# A nanobody against an ArnR1-like winged helix-turn-helix domain

A glutamate projects from the target's first helix into the middle of a largely nonpolar site, where the starting nanobody meets it with both a salt bridge and a hydrogen bond. The target is an ArnR1-like winged helix-turn-helix domain-containing protein from Methanocorpusculum, possibly a single domain of it.

Target sequence: MDNHALRIEILTFYLANSKSRGHANFCQCAHLADKLGVSGIDLDNEVDYLKRKGYLSGSYVYGMKPAEGEYRITDQGREFLERRDGPKDETTTFRRII

Starting nanobody (VHH): QWQLVESGGGLVQAGGSLRLSCTASGFTFRILLMGWYRQTAGNEREWVAFILDNGKTVYADSVKGRFTISRDNAKNTVYLQMNSLKPEDTAVYYCAALAESVDDPSDFGRYWGQGTPVTVSS

Structure prediction before any mutation:
């Protein structure tokens, strides 16, 4: 399983949700396991990753799985999706020195 | 009813090139991204590349620098230009779309084409 693809799919879900239901709206994503054909464990791991990176805001209570928490996309998560190829390209900075 | 129709697969020598196409038609859903997966016998489908609605492209490490995904915004068509092909690129390539229903945003999912086989001979 390529974790990078799943991260993008989860963030895309939350971006679409923020546009249709409002930016302050929190929602769960556990149902995405079936919709995306991925294991619940893989989904849980990647949701936890996105929360730790600050791309999702939200929480789950002790005893619940990460994907059962309620989240919304952060400004950092939107910026990640809007970058052409992820983190900033060092090549652009190099050319400006000259 | 919606369709994803792939074309461009075939047999090619190692070091050669192929260009895959995928056209989405009949969707009543909002397409959020399109891309490619590939599958070899006995294995799960492996992600290859995405292009998002805003034009952002993302690639699996195994194809970065060799494959290029692009989109014709007017046609809901994506292309995968595959250069410097290797025998390990041999697979059935599946077009995928991530979409949500305009009427029901909870009807969000990944949609698949039928696949187009690519064989890279050594």
């Amino acid at each position: 399983m390529d974790n990078h693809a799943l991260r993008i799919e989860i963030l895309t879900f939350y971006l679409a949700n923020s546009k249709s239901r409002g930016h302050a709206n929190f929602c769960q994503c556990a149902h995405l396991a079936d919709k995306l054909g991925v294991s619940g464990i893989d989904l849980d791991n990647e949701v936890d990753y996105l929360k730790r990176k600050g791309y999702l805001s939200g929480s789950y209570v002790y005893g619940m799985k990460p994907a059962e928490g309620e989240y919304r996309i952060t400004d950092q998560g939107r910026e990640f999706l809007e970058r052409r190829d992820g983190p900033k390209d060092e090549t652009t900075t190099f050319r400006r020195i000259i | 009813q919606w369709q994803l129709v792939e074309s461009g697969g075939g047999l090619v020598q190692a070091g050669g090139s192929l260009r895959l196409s995928c056209t989405a038609s009949g969707f009543t859903f909002r397409i959020l991204l399109m891309g490619w997966y590939r599958q070899t016998a006995g294995n799960e489908r492996e992600w290859v590349a995405f292009i998002l609605d805003n034009g952002k492209t993302v690639y699996a490490d195994s194809v970065k620098g060799r494959f290029t995904i692009s989109r014709d915004n007017a046609k809901n068509t994506v292309y995968l230009q595959m250069n410097s092909l290797k025998p390990e690129d041999t697979a059935v390539y599946y077009c995928a779309a991530l979409a949500e229903s305009v009427d029901d945003p909870s009807d969000f999912g990944r949609y698949w084409g039928q696949g187009t086989p690519v064989t890279v001979s050594s």

All structures and outcomes here are computed predictions, plausible but untested by experiment. Numbering is sequential along each chain and follows no antibody scheme.

The glutamate is target Glu9, and its helix also presents Ala5, Ile8, Thr12, Phe13 and Ala16. To one side, the binder's CDR3 reaches target Leu32 and Leu36. To the other, CDR2 reaches target Phe80 and Leu81. Each variant is made from, and compared with, the best design so far, called the parent.

## CDR3 around target Glu9 and Phe13

Lysine in place of Arg110, in the binder's CDR3, is a large predicted loss. The arginine forms the salt bridge to target Glu9, rests against Leu36 and hydrogen-bonds to that leucine's backbone. The variant cannot be placed reliably on the target. Lysine keeps the charge, so this parent may depend on the reach and broader hydrogen bonding of the guanidinium group.

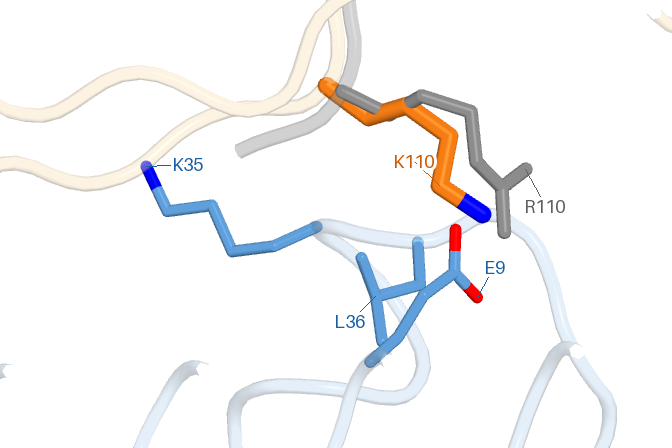
Lysine (orange) in place of Arg110 (gray), overlaid on the parent's pose, with target Glu9, Lys35 and Leu36 in blue. Each close-up shows one of several predicted models, with close polar atoms joined by dashes; the text goes by what most predictions agree on, which may be fewer bonds.

With methionine in place of Phe108, also in CDR3, the design ranks far worse. The ring lies against target Phe13 and Leu32, and without it the binding mode is uncertain. A flexible chain plausibly braces this hydrophobic patch less well, at least in the starting loop.

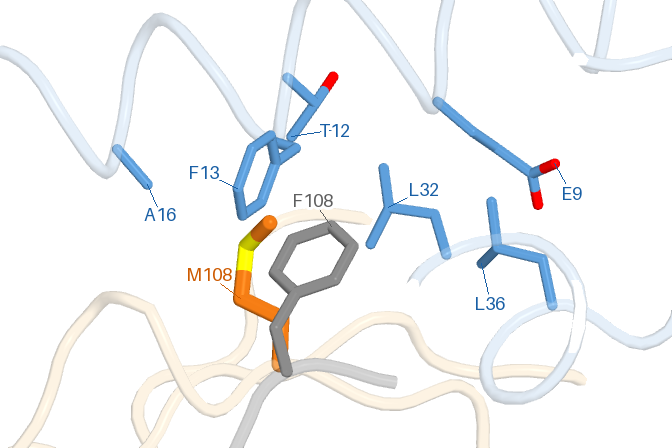
Methionine in place of Phe108, overlaid on the parent's pose near target Phe13, Leu32 and Leu36.

The next variant combines phenylalanine in place of Val58 in CDR2, methionine in place of Phe108 and lysine in place of Arg110. Predicted affinity is far lower. The valine contacts target Ile8, but no dependable structure shows what its replacement does. Either CDR3 mutation could account for the loss, so little is learned about position 58.

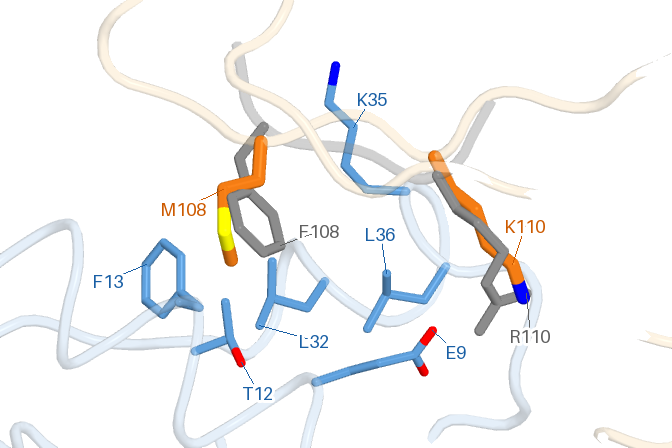
Methionine and lysine in place of Phe108 and Arg110, overlaid on the parent's pose near target Glu9, Phe13 and Leu36.

## CDR2 between target Ile8 and Leu81

Methionine in place of Phe50 is expected to hurt. This CDR2 ring covers target Ala5, Ile8 and Glu9, and the variant has no well-defined placement. A broad, flat side chain probably suits the shallow surface beside the small alanine better than a narrow one.

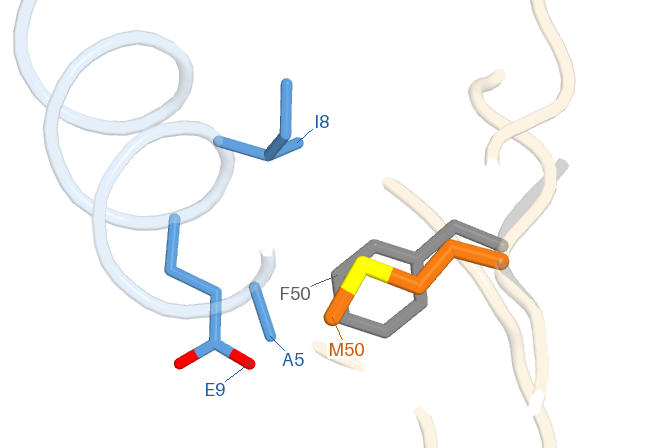
Methionine in place of Phe50, beside target Ala5, Ile8 and Glu9.

Lysine in place of Phe50, glutamine in place of Lys56 and leucine in place of Phe108 are together computed to be strongly unfavorable. The variant gives up aromatic rings on both sides of the target's first helix, along with a lysine that hydrogen-bonds to the backbone of target Phe80 and leans on Leu81. No trustworthy complex emerges, and the loss cannot be assigned to one mutation.

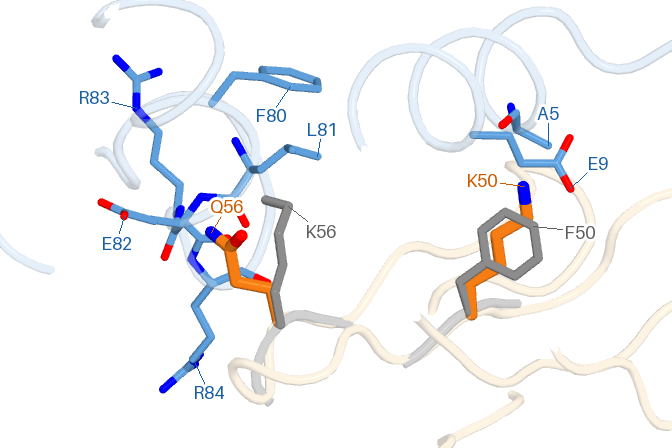
Glutamine and lysine in place of Lys56 and Phe50, overlaid on the parent's pose near target Ala5, Glu9, Phe80 and Leu81.

Histidine in place of Lys56, on its own, ranks worse. The shorter, mostly neutral side chain may fail to reach the backbone of target Phe80, near a helix end where exposed carbonyls tend to welcome positive charge. The variant's position is too uncertain to confirm this.

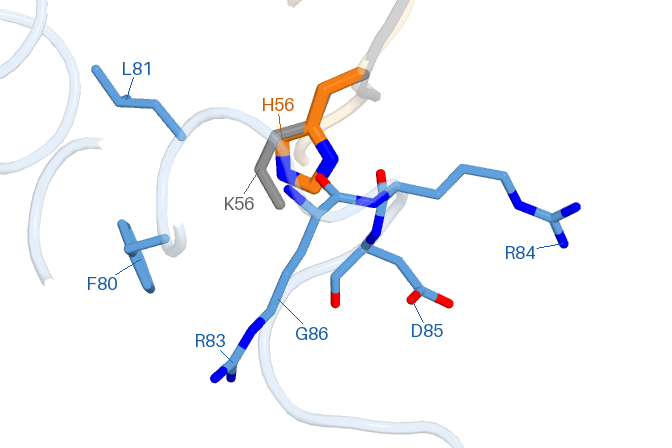
Histidine in place of Lys56, overlaid on the parent's pose near target Phe80, Leu81 and Arg83.

## CDR3 along the target's first helix

One variant carries tyrosine in place of Glu100, methionine in place of Phe108 and lysine in place of Arg110. It is a predicted gain, and all three mutations pass into the new parent. Where the glutamate only grazes target Ala16, the tyrosine packs against it, and binder Pro105 gains contact with target Ala16 and Asn17. Met108 keeps target Phe13 but not Leu32. Lys110 retains the salt bridge to target Glu9 and the packing on Leu36, without the backbone hydrogen bond.

Two mutations that each rank far worse alone are thus accommodated here. Extra packing around target Ala16 may compensate for them, although Tyr100 is never tested by itself and the gain belongs to the combination.

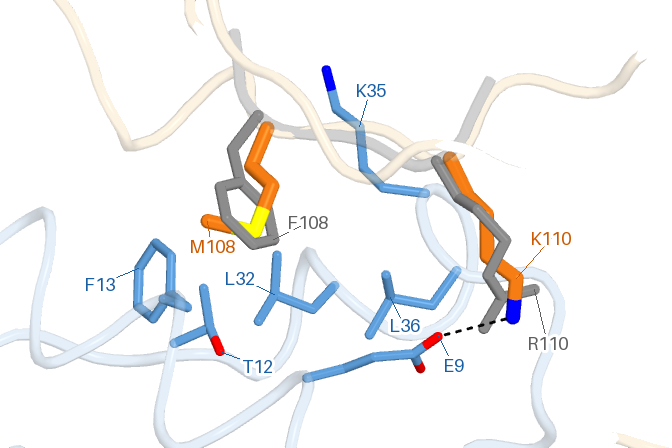
Methionine and lysine in place of Phe108 and Arg110, with target Glu9, Phe13, Leu32 and Leu36.

## Charged positions in and around the interface

Asparagine in place of Asp53, in CDR2, makes predicted affinity much lower. The aspartate has no consistent contact with the target, and the variant's placement is unresolved, so contacts do not explain the result. An effect on loop shape or overall charge is possible.

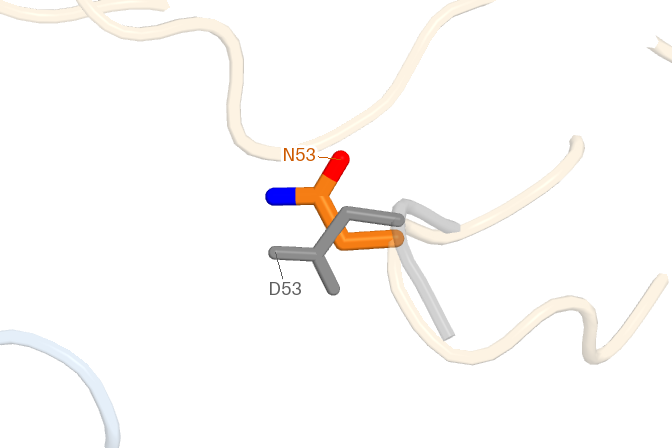
Asparagine in place of Asp53, overlaid on the parent's pose, with no target residue near enough to draw.

Leucine in place of Lys110 is expected to hurt badly. Leucine could in principle still rest on target Leu36, but it cannot pair with Glu9, and the model finds no convincing arrangement. A partly covered carboxylate probably needs a positive partner at this position.

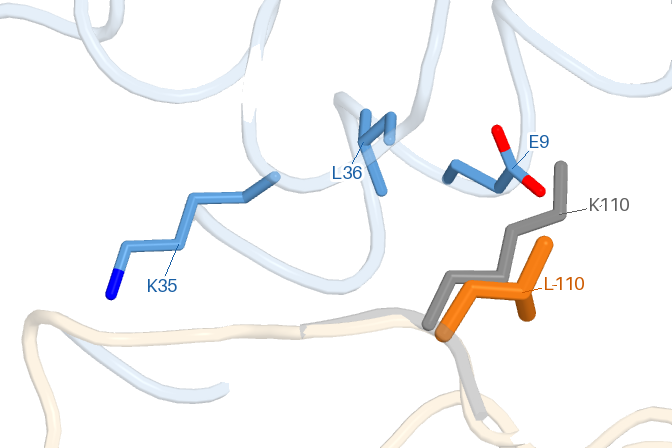
Leucine in place of Lys110, overlaid on the parent's pose near target Glu9, Lys35 and Leu36.

Histidine in place of the binder's Leu32, lysine in place of Thr57 and tryptophan in place of Lys110 together rank far worse. In the parent, the CDR1 leucine covers target Thr12 and Ala16, while the CDR2 threonine only brushes target Asp85. The new contacts cannot be read with confidence. Removing the charge that faces target Glu9 is again a plausible cause, but the other mutations may contribute.

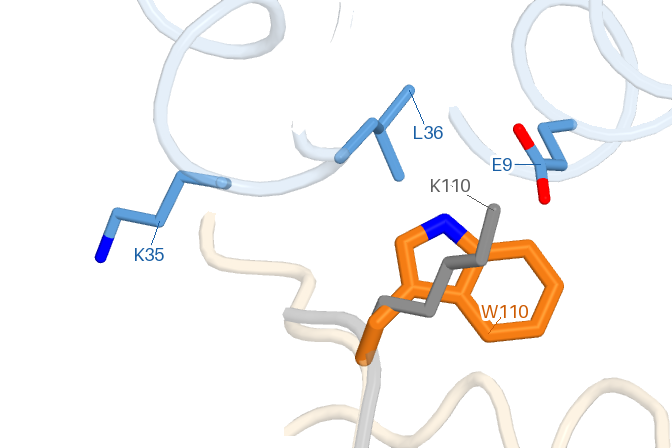
Tryptophan in place of Lys110, overlaid on the parent's pose near target Glu9, Lys35 and Leu36.

Glycine in place of Asp104, in CDR3, leaves predicted affinity about the same and is not carried forward. The aspartate's salt bridge to target Arg21 disappears, and glycine makes no lasting contact. Elsewhere, binder Asp107 gains a salt bridge to target Lys35, while binder Lys56 loses its packing on target Arg83. These changes may offset each other, or an ion pair at the edge of the site may be worth little.

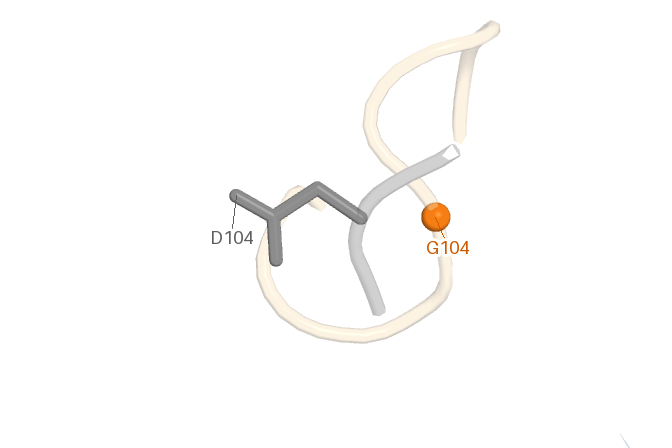
Glycine in place of Asp104, with the parent overlaid on the variant's pose and no target residue near enough to draw.

## The Ile8, Phe80 and Leu81 patch and the CDR3 flank

Phenylalanine in place of Val58, now as a single mutation, is a large predicted gain and gives the new parent. Valine reaches only target Ile8, whereas the ring spans Ile8, Phe80 and Leu81. Binder framework residue Trp47 also gains contact with Ile8. The larger side chain appears to fill a hydrophobic space between two target helices. Its earlier appearance in a poorly ranked triple variant shows how accompanying mutations can hide a useful one.

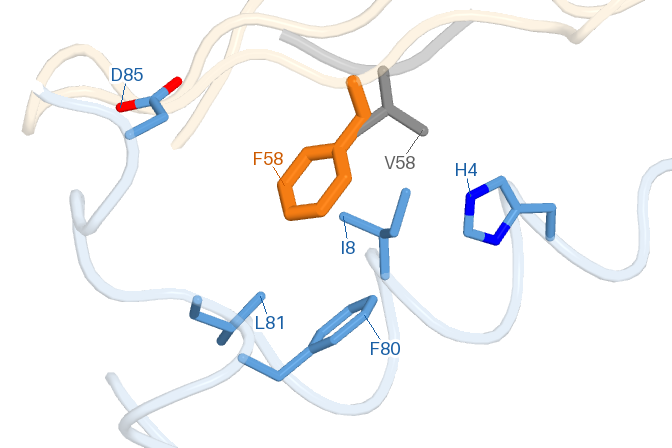
Phenylalanine in place of Val58, with target His4, Ile8, Phe80 and Leu81.

With tyrosine in place of Phe58, the design ranks far worse. The ring stays on target Ile8 and gains a hydrogen bond to the backbone of Leu81, but loses its packing against Phe80 and Leu81. Accommodating the hydroxyl seems to displace the ring, at a cost the new bond does not repay.

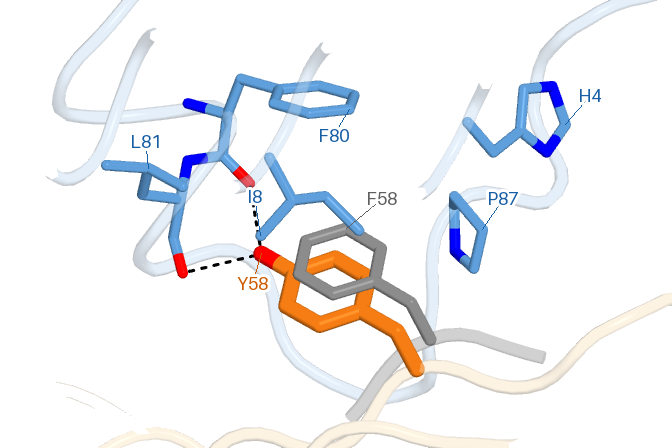
Tyrosine in place of Phe58, with target Ile8, Phe80, Leu81 and Pro87.

Combining tyrosine in place of Phe58, tyrosine in place of Asp104 and isoleucine in place of Met108 is computed to be highly unfavorable. Tyr58 touches target Ile8 and Leu81 and bonds to the latter's backbone, but misses Phe80. Tyr104 offers no steady replacement for the salt bridge to target Arg21. Ile108 contacts only target Phe13, whereas methionine in this parent also reaches target Leu32.

The whole binder shifts as well. Its Asn54 and Ser106 lose hydrogen bonds to target Leu81 and His31, respectively, and its Pro105 leaves target Asn17. Tyr58 alone is already a large predicted loss, so the share of the other mutations is unclear.

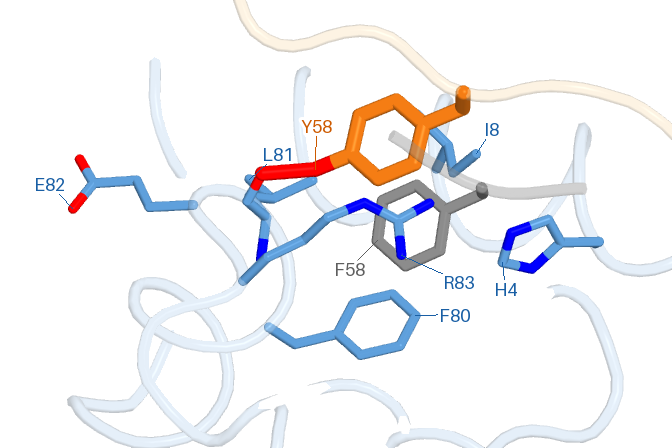
Tyrosine in place of Phe58, with target Ile8, Phe80, Leu81 and Arg83.

Another variant has isoleucine in place of Leu52 in CDR2, with tyrosine in place of Leu98 and histidine in place of Ser106 in CDR3. Its predicted affinity is far lower. Ile52 preserves the contact with target Leu81. Leu98 lies on target Glu9 and Thr12, while the tyrosine trades Thr12 for Leu36 and adds a hydrogen bond to Glu9. His106 meets target Arg21, giving up the serine's packing and backbone hydrogen bond with target His31, and binder Pro105 loses target Asn17. CDR3 may sit less well as a result, though no single mutation can be blamed.

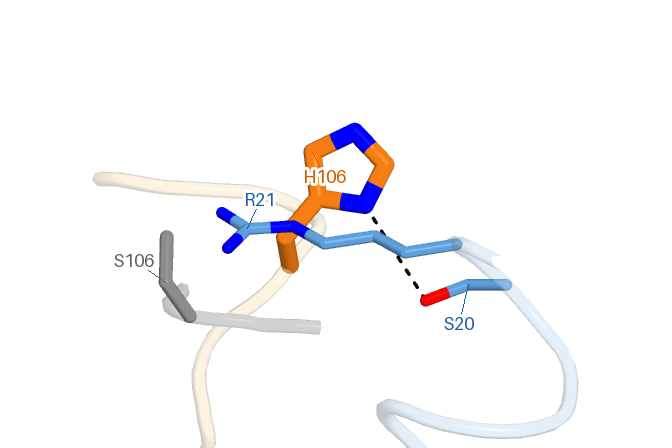
Histidine in place of Ser106, with the parent overlaid on the variant's pose near target Ser20 and Arg21.

Threonine in place of Leu52 is a large predicted loss. The leucine sits against target Leu81, and the variant has no reliable binding mode. A shorter, more polar side chain probably leaves that hydrophobic surface poorly covered.

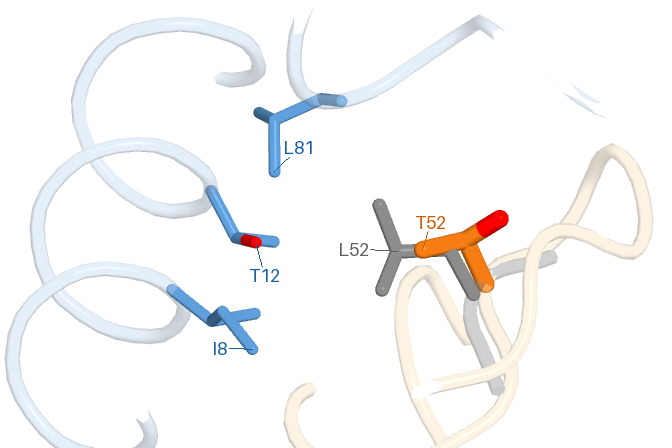
Threonine in place of Leu52, with target Ile8, Thr12 and Leu81.

## The whole interface

The best design carries Phe58, Tyr100, Met108 and Lys110. It ranks far better than the start, and its interface is predicted with confidence.

Final sequence: QWQLVESGGGLVQAGGSLRLSCTASGFTFRILLMGWYRQTAGNEREWVAFILDNGKTFYADSVKGRFTISRDNAKNTVYLQMNSLKPEDTAVYYCAALAYSVDDPSDMGKYWGQGTPVTVSS

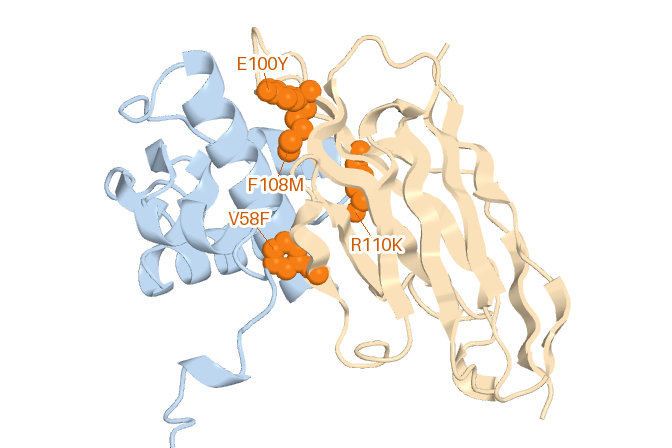
The final complex, with the target pale blue, the binder pale orange and side chains that differ from the start as orange spheres.

The predictions favor a binder that satisfies target Glu9 and covers the nonpolar surface around it. At the center, that means a positive side chain at binder position 110, alongside the hydrogen bond from framework Tyr37. In CDR2, they favor Phe50 across the first helix, Leu52 against target Leu81 and especially Phe58 between target Ile8, Phe80 and Leu81.

In CDR3, they favor a hydrophobic residue at 108 against target Phe13, with Tyr100 and Pro105 over target Ala16. Met108 and Lys110 are favored only in combination with Tyr100, while the salt bridge from binder Asp104 appears dispensable.

The changes to avoid in the binder, by these predictions, are an uncharged residue at 110, a hydroxyl on the ring at 58, loss of the ring at 50, a small polar residue at 52, histidine at 56 and asparagine at 53. Added hydrogen bonds do not appear to make up for lost packing at this site.